The binder covers a largely hydrophobic surface between helices of its target, a NIF system FeS cluster assembly NifU C-terminal domain-containing protein from the Terrabacteria group. Acidic side chains line the rim of this surface. The binder, a 92-residue minibinder, meets it mainly with helix 4, supported by helices 1 and 3.

Target sequence: MKDKEIEKKINEVLDKIRPYLENDGGSVKFNRYENGVVYVTLVGACAGCPLASSTLEDGIETALVNEIPEVIKVINEN

Starting binder: SEELRRAEESERKIMESRRILQEADSIEEIKRMAERVYEVMRDVPGNERVLRKVDEIRRATSLDEAMMALSHLRMALLSLLIAVMGVIMALQ

This is the structural model for those sequences.
Amino acid sequence: MKDKEIEKKINEVLDKIRPYLENDGGSVKFNRYENGVVYVTLVGACAGCPLASSTLEDGIETALVNEIPEVIKVINEN
Amino acid sequence: SEELRRAEESERKIMESRRILQEADSIEEIKRMAERVYEVMRDVPGNERVLRKVDEIRRATSLDEAMMALSHLRMALLSLLIAVMGVIMALQ
Repeated sequence: MKDKEIEKKINEVLDKIRPYLENDGGSVKFNRYENGVVYVTLVGACAGCPLASSTLEDGIETALVNEIPEVIKVINEN
Repeated sequence: SEELRRAEESERKIMESRRILQEADSIEEIKRMAERVYEVMRDVPGNERVLRKVDEIRRATSLDEAMMALSHLRMALLSLLIAVMGVIMALQ
């Protein structure tokens, strides 16, 4: 699968997740996809606490890895 | 499929648990909410972090400590919900 198609799938997953983050006062921004790694920025209430950021990063990683076989890791660039 | 049904059941239990968690002003109310979440979540796959945060609330001895533990429980539930949503999307 080409990187553009992978990025499209990543954004589709993030779009479905984003309302739940927004309900809790946060959000997520897609930055880029490189070599199986998805880079995001957690925004708002999700961004200010390292424990909350790490916990949410793990959940997002699990969702993306399960949906998109090419994805191996998610990194929060906050 | 049975996998999809189990994932959807997990989603429902996580959402119910999130509805249980409300604003609270006392350690007693926070502990009651945590026990209700335990009963809903005890058989949900992947609940390990959630159950650890319930234990954190059980051990809290001050309102400040209980409120911090409550915020950790909210985040654990949200993280598991996101993960389960990913599983549901993969199975559809």

All structures and effects on binding here are computed, not measured, and reflect a structure prediction model's assessment of the interface. Every edit is to the binder, and each mutant is compared with the working design, the best so far.

## Mutant 1

Leu78Pro with Met89Lys is predicted to be very harmful. In helix 4, Leu78 lies against target Tyr20, Leu21, Asp24 and Leu56, and Met89 against target Lys16. The mutant cannot be placed reliably on the target. Proline probably disrupts the helix, and the new lysine may repel Lys16.

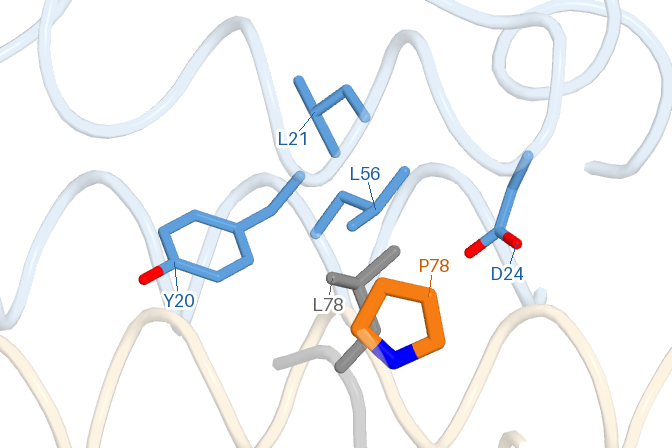
Leu78Pro, with the old side chain gray, the new one orange, and target Tyr20, Leu21, Asp24 and Leu56 blue. Each close-up shows one of several predicted models, with close polar atoms joined by dashes; only those that persist from model to model count as bonds in the text.

## Mutant 2

With Glu11Lys and Ser79Glu, computed binding goes down. Lys11 only grazes target Tyr20. Ser79 hydrogen-bonds to the backbone of target Thr55 and Gly59; glutamate loses those bonds and sits near target Asp58, which likely repels it. Binder Arg49 also loses its salt bridge to Asp58.

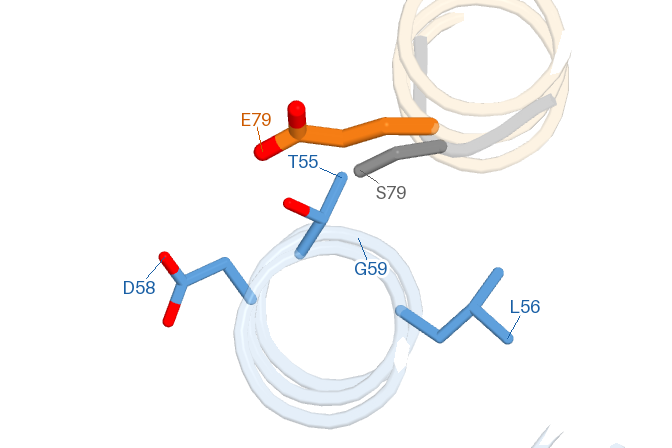
Ser79Glu beside target Thr55, Leu56, Asp58 and Gly59.

## Mutant 3

Met15Arg, Met85Leu and Gly86Glu together come out far behind in the prediction, with no dependable bound arrangement. Originally, Met85 rests on target Tyr20 and Met15 brushes it. Gly86 faces target Ala63, Asn66 and Glu67, where glutamate may be both crowded and repelled.

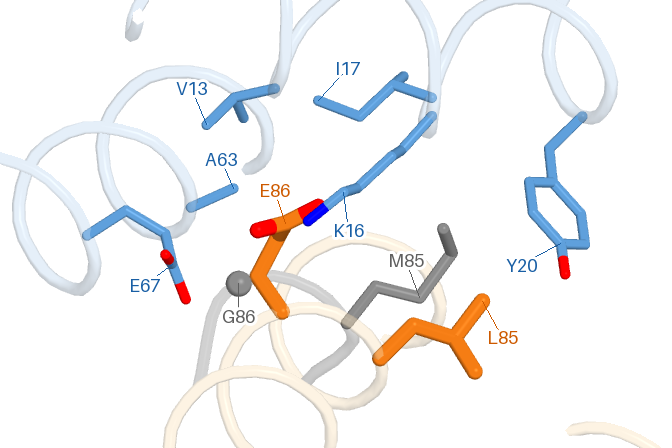
Gly86Glu and Met85Leu near target Tyr20, Ala63 and Glu67.

## Mutant 4

Predicted affinity is much lower with Leu81Glu, Ala83Glu and Met85Gln. Leu81 and Met85 cover target Tyr20, and Ala83 meets target Thr62. The mutant's placement is uncertain, plausibly because burying these polar replacements means stripping away their water.

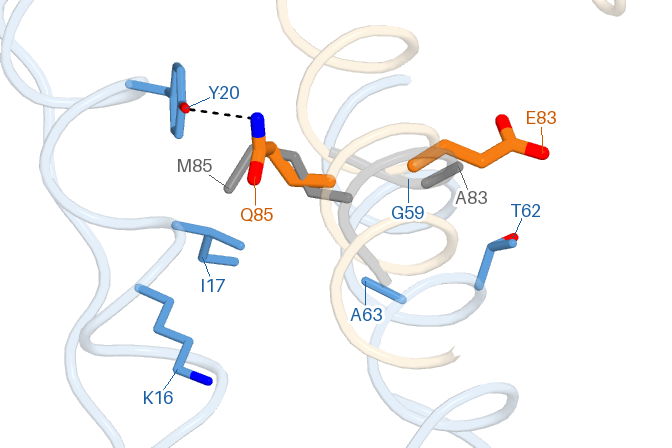
Ala83Glu and Met85Gln near target Tyr20 and Thr62.

## Mutant 5

His72Phe, Ile82Leu and Ala83Gly leave predicted binding essentially unchanged. Phe72 keeps histidine's contact with target Leu51 and adds Cys49. Leu82 holds target Ile17 and Gly59 but loses Ile60, while Gly83 only skims target Thr62. Gains and losses may cancel, and the starting binder remains the working design.

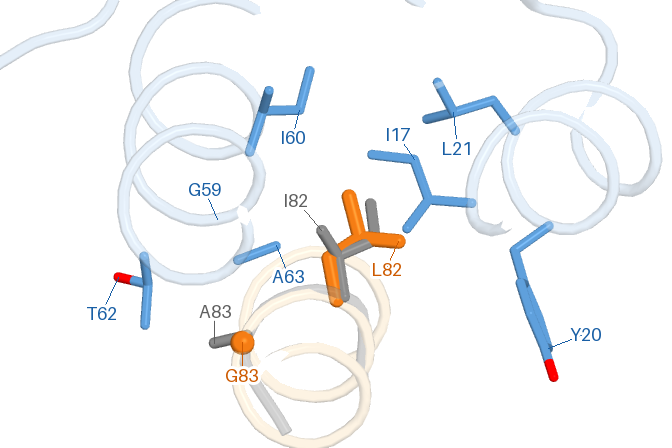
Ile82Leu and Ala83Gly with target Ile17, Gly59, Ile60 and Thr62.

## Mutant 6

Ile82Phe with Val87Glu is predicted to be helpful. Phe82 keeps isoleucine's contacts with target Ile17, Gly59 and Ile60 and also reaches Tyr20 and Leu21. Binder Met85 gains target Lys16 and binder Met89 gains target Val13, although binder Arg18 and Leu78 lose their hold on target Asp24. Position 87 only brushes target Asn66 either way, so fuller hydrophobic packing by the ring is the likelier explanation, though it is not tested alone. Both edits are carried forward.

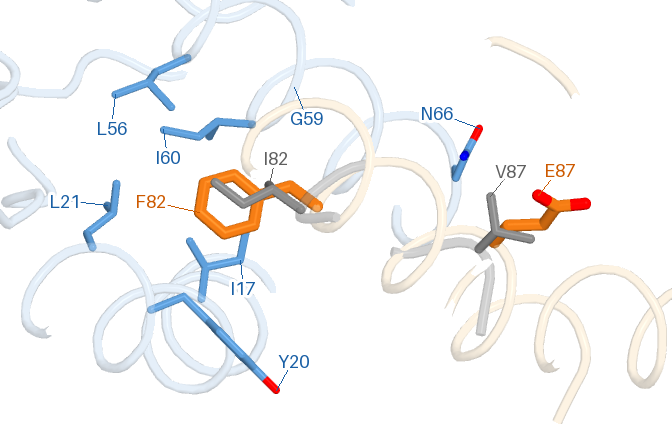
Ile82Phe and Val87Glu with target Ile17, Tyr20, Leu21, Ile60 and Asn66.

## Mutant 7

Ser10Thr, Met15Gln and Val50Ile are predicted to be harmless but bring no gain, and are not kept. Position 15 exchanges packing against target Tyr20 for a hydrogen bond to it, apparently an even trade. The other two positions have no lasting target contact.

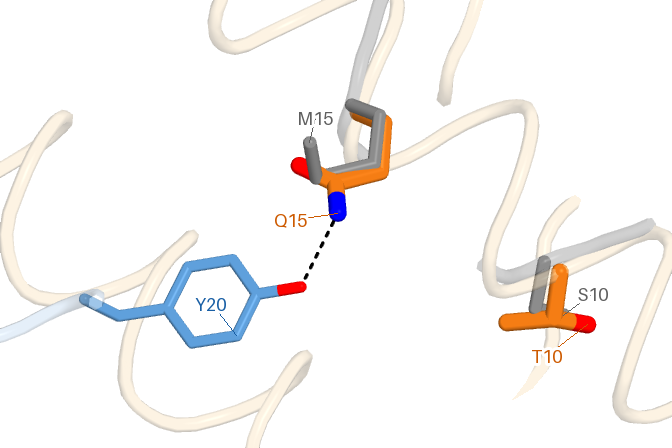
Met15Gln and Ser10Thr with target Tyr20.

## Mutant 8

Computed binding goes down sharply with His72Arg and Phe82Leu. Arg72 gives up histidine's contact with target Leu51, and Leu82 loses target Tyr20, Leu21 and Ile60. Thinner packing at both sites probably outweighs the return of binder Arg18's salt bridge to target Asp24.

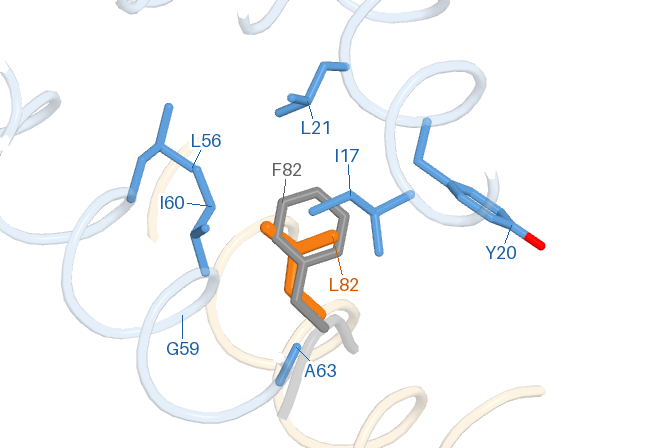
Phe82Leu among target Ile17, Tyr20, Leu21 and Ile60.

## Mutant 9

Met75Ser with Ser79Thr greatly reduces predicted binding. Position 75 still touches target Ala52 but no longer reaches Leu56. Thr79 keeps the hydrogen bond to target Thr55 and loses the one to Gly59, perhaps because its extra methyl group fits poorly. Either loss could matter.

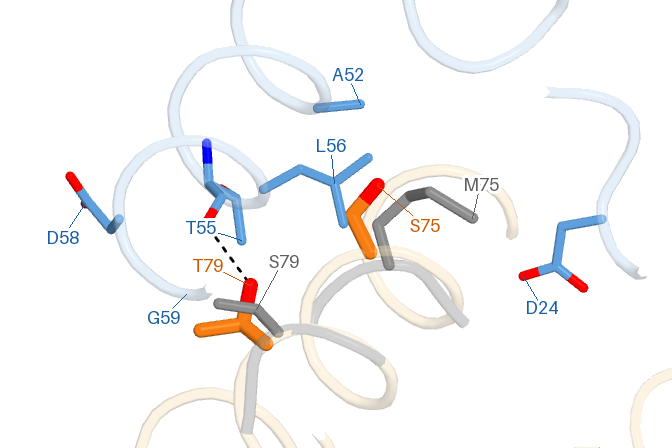
Ser79Thr and Met75Ser with target Ala52, Thr55, Leu56 and Gly59.

## Mutant 10

Arg18Tyr, Arg49Tyr and Ala90Tyr come out about level in the prediction. Tyr18 gains hydrogen bonds to target Asn23 and Asp24. Tyr49 trades the salt bridge with target Asp58 for a hydrogen bond to Thr55, and Tyr90 adds packing to an existing backbone hydrogen bond with target Glu67. The rim seems to accept different polar partners. The working design stays as it is.

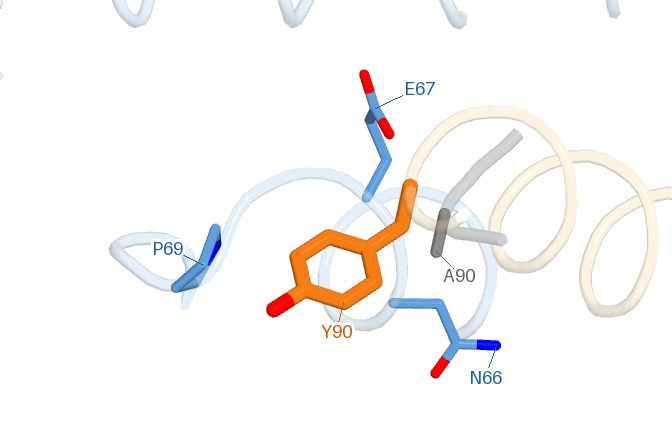
Ala90Tyr beside target Asn66, Glu67 and Pro69.

## Mutant 11

Ala83Arg, Gly86Lys and Met89Ala are predicted to be very harmful, and no reliable complex emerges. Long side chains may not fit where Ala83 and Gly86 face target Thr62 and Ala63, while alanine probably cannot match Met89's reach to target Val13 and Lys16.

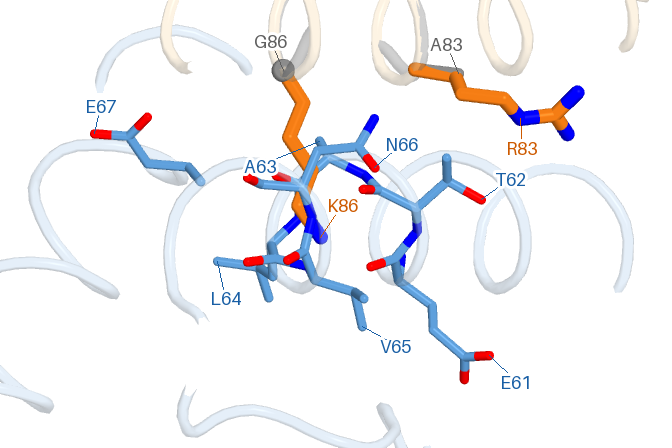
Ala83Arg and Gly86Lys, laid onto the working design's pose, near target Thr62, Ala63 and Glu67.

## Mutant 12

With Leu78Met and Phe82Ser, predicted affinity is far lower. Leu78 sits on target Tyr20 and Leu56, next to Phe82 at the center of the interface. The mutant's position is unresolved, plausibly because a small, polar serine leaves the ring's hydrophobic space empty.

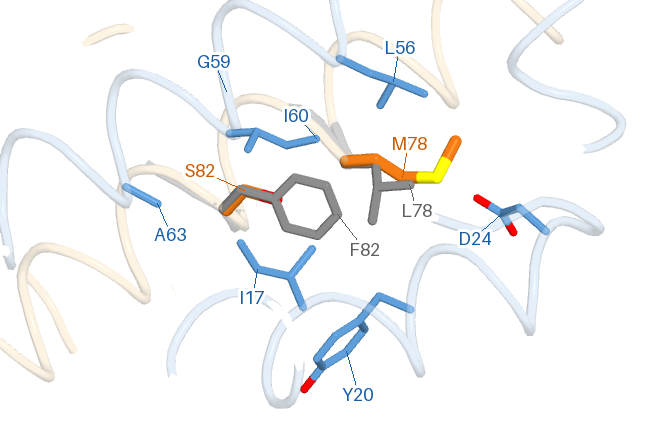
Phe82Ser and Leu78Met, laid onto the working design's pose, near target Ile17, Tyr20, Leu56 and Ile60.

## Mutant 13

Arg49His, Ser79Met and Glu87Phe come out far behind in the prediction, without a trustworthy placement. Methionine's side chain cannot make Ser79's hydrogen bonds to the target backbone, and histidine is a poor substitute in Arg49's salt bridge to target Asp58. Since mutant 10 tolerates losing that bridge and Glu87 hardly meets the target, position 79 is the leading suspect.

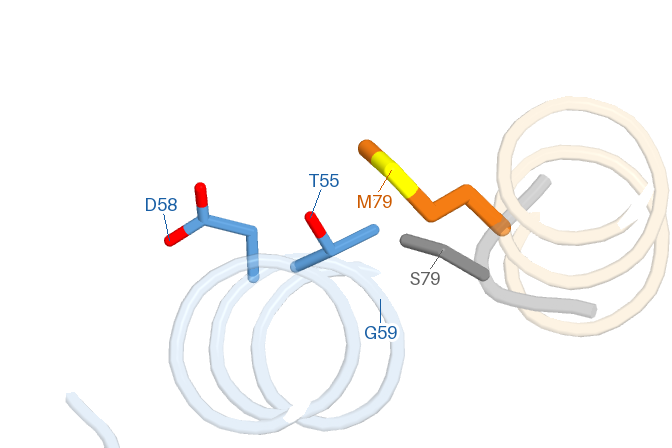
Ser79Met beside target Thr55, Asp58 and Gly59.

## Mutant 14

Predicted binding is greatly reduced by Leu78Phe with Gly86Leu. Leu78 lies on target Tyr20 and Leu56, and Gly86 passes close to target Ala63. Extra bulk at either site may hold the helix away, though the mutant's placement is too uncertain to show this.

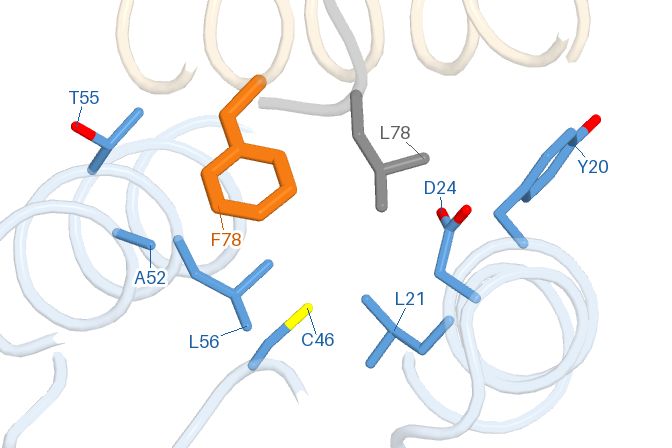
Leu78Phe among target Tyr20, Leu21, Asp24 and Leu56.

## Mutant 15

With Glu8Arg, Ser71Phe and Arg74Lys, computed binding goes up. None of the old residues touches the target steadily, and of the new ones only Phe71 does, resting on target Cys49 and Ala52. Binder Arg18 regains its salt bridge to target Asp24, while binder Leu78 and Met85 pick up target Leu21 and Ile17, respectively. The ring plausibly extends the hydrophobic interface, though its effect is not isolated. All three edits are carried forward.

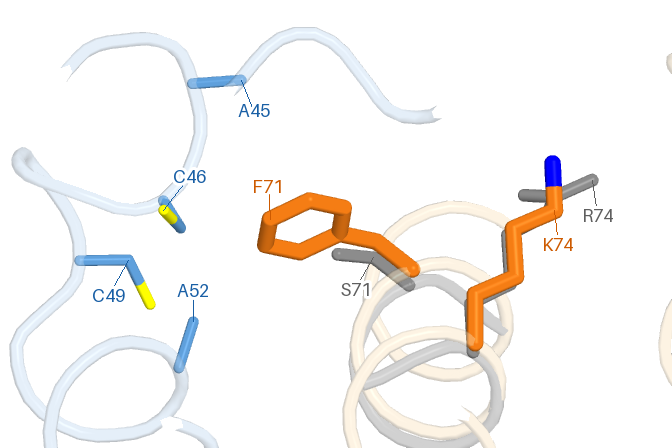
Ser71Phe and Arg74Lys with target Ala45, Cys46, Cys49 and Ala52.

## Mutant 16

Ser10Thr with Lys13Arg leaves predicted binding about the same. Both are conservative edits in helix 1, without lasting target contact before or after. Neither is kept.

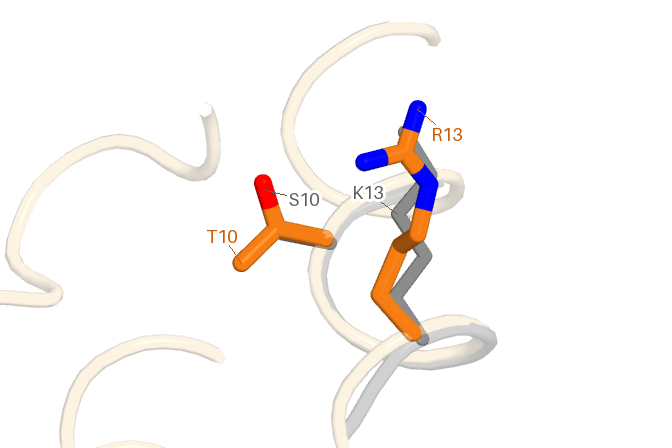
Ser10Thr and Lys13Arg, with no target residue close enough to draw.

## Mutant 17

Pro45Glu, Val50Ile and Ala69Leu are predicted to be harmless. These positions, in a loop, helix 3 and helix 4, stay off the interface. Binder Arg49 adds packing on target Asp58 and binder Phe71 loses target Cys49, with no evident net effect. The edits are not kept.

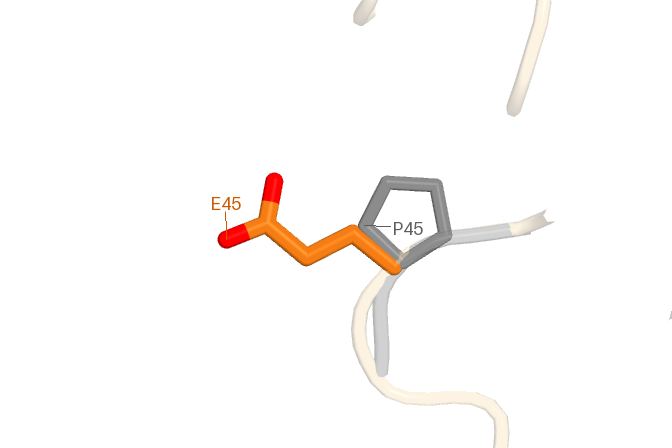
Pro45Glu, with no target residue close enough to draw.

## Mutant 18

Predicted affinity is much lower with Arg18Ala and Phe71Tyr, and the bound arrangement becomes uncertain. Alanine cannot form Arg18's salt bridge to target Asp24, and tyrosine adds a hydroxyl that may be costly to bury near target Cys49 and Ala52. Earlier designs manage without that bridge or a ring at position 71, so the contacts do not fully explain so large a drop.

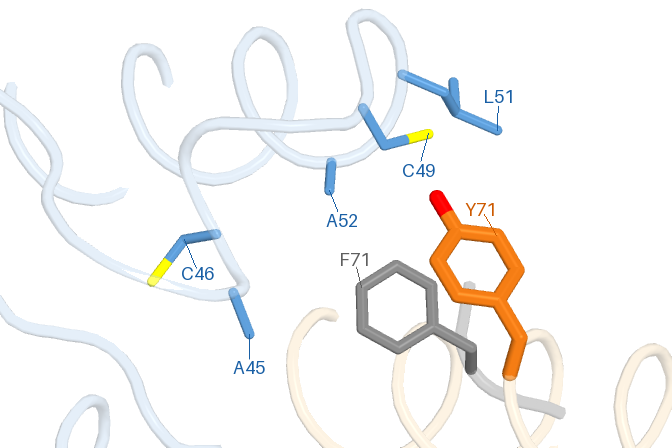
Phe71Tyr near target Cys46, Cys49, Leu51 and Ala52.

## Mutant 19

Phe71Leu with Leu81Glu comes out far behind in the prediction and cannot be placed with confidence. Leucine offers less surface than the ring to target Cys49 and Ala52, and glutamate puts a charge where Leu81 covers target Tyr20. Leu81Glu also appears in mutant 4, which points toward that charge without isolating it.

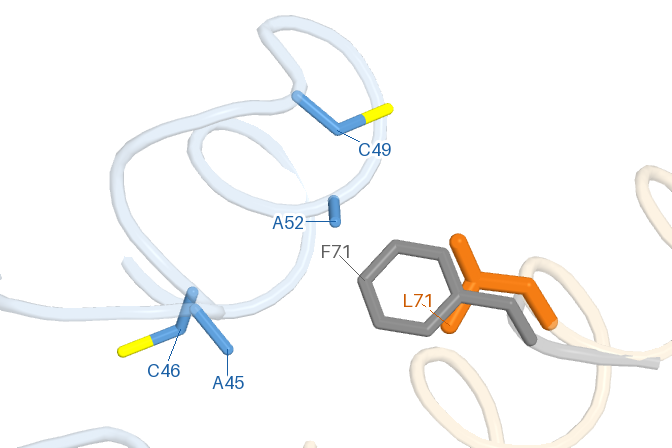
Phe71Leu near target Ala45, Cys46, Cys49 and Ala52.

## What the target wants

The best design is mutant 15, which carries Glu8Arg, Ser71Phe, Arg74Lys, Ile82Phe and Val87Glu. Its predicted binding is greatly improved over the start, and its interface is modelled with confidence.

Final binder: SEELRRARESERKIMESRRILQEADSIEEIKRMAERVYEVMRDVPGNERVLRKVDEIRRATSLDEAMMALFHLKMALLSLLFAVMGEIMALQ

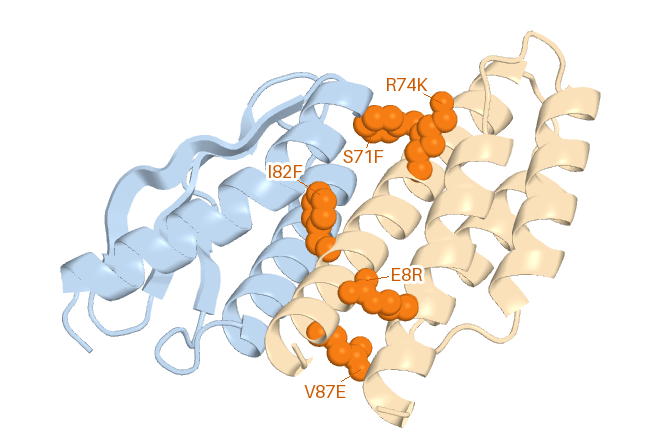
The final complex, with the target pale blue, the binder pale orange, and side chains that differ from the start as orange spheres.

The predictions favor a long hydrophobic face on binder helix 4. Phe82 sits at its center, spanning target Ile17, Tyr20, Leu21, Gly59 and Ile60, and Phe71 extends it to target Cys49 and Ala52. Binder Met75, Leu78, Leu81, Met85 and Met89 supply the surrounding nonpolar packing, with histidine or phenylalanine at position 72 against target Leu51.

Where the helices approach closely, the predictions favor small binder residues: Ser79 to hydrogen-bond to the target backbone, alanine or glycine at 83, and glycine at 86. At the acidic rim, binder Arg18 and Arg49 pair with target Asp24 and Asp58, although hydrogen-bonding tyrosines are tolerated.

Because every mutant combines edits, lessons about single positions remain inferences. The predictions argue against proline within helix 4, charged or small polar residues on its hydrophobic face, and added bulk at positions 79, 83 and 86.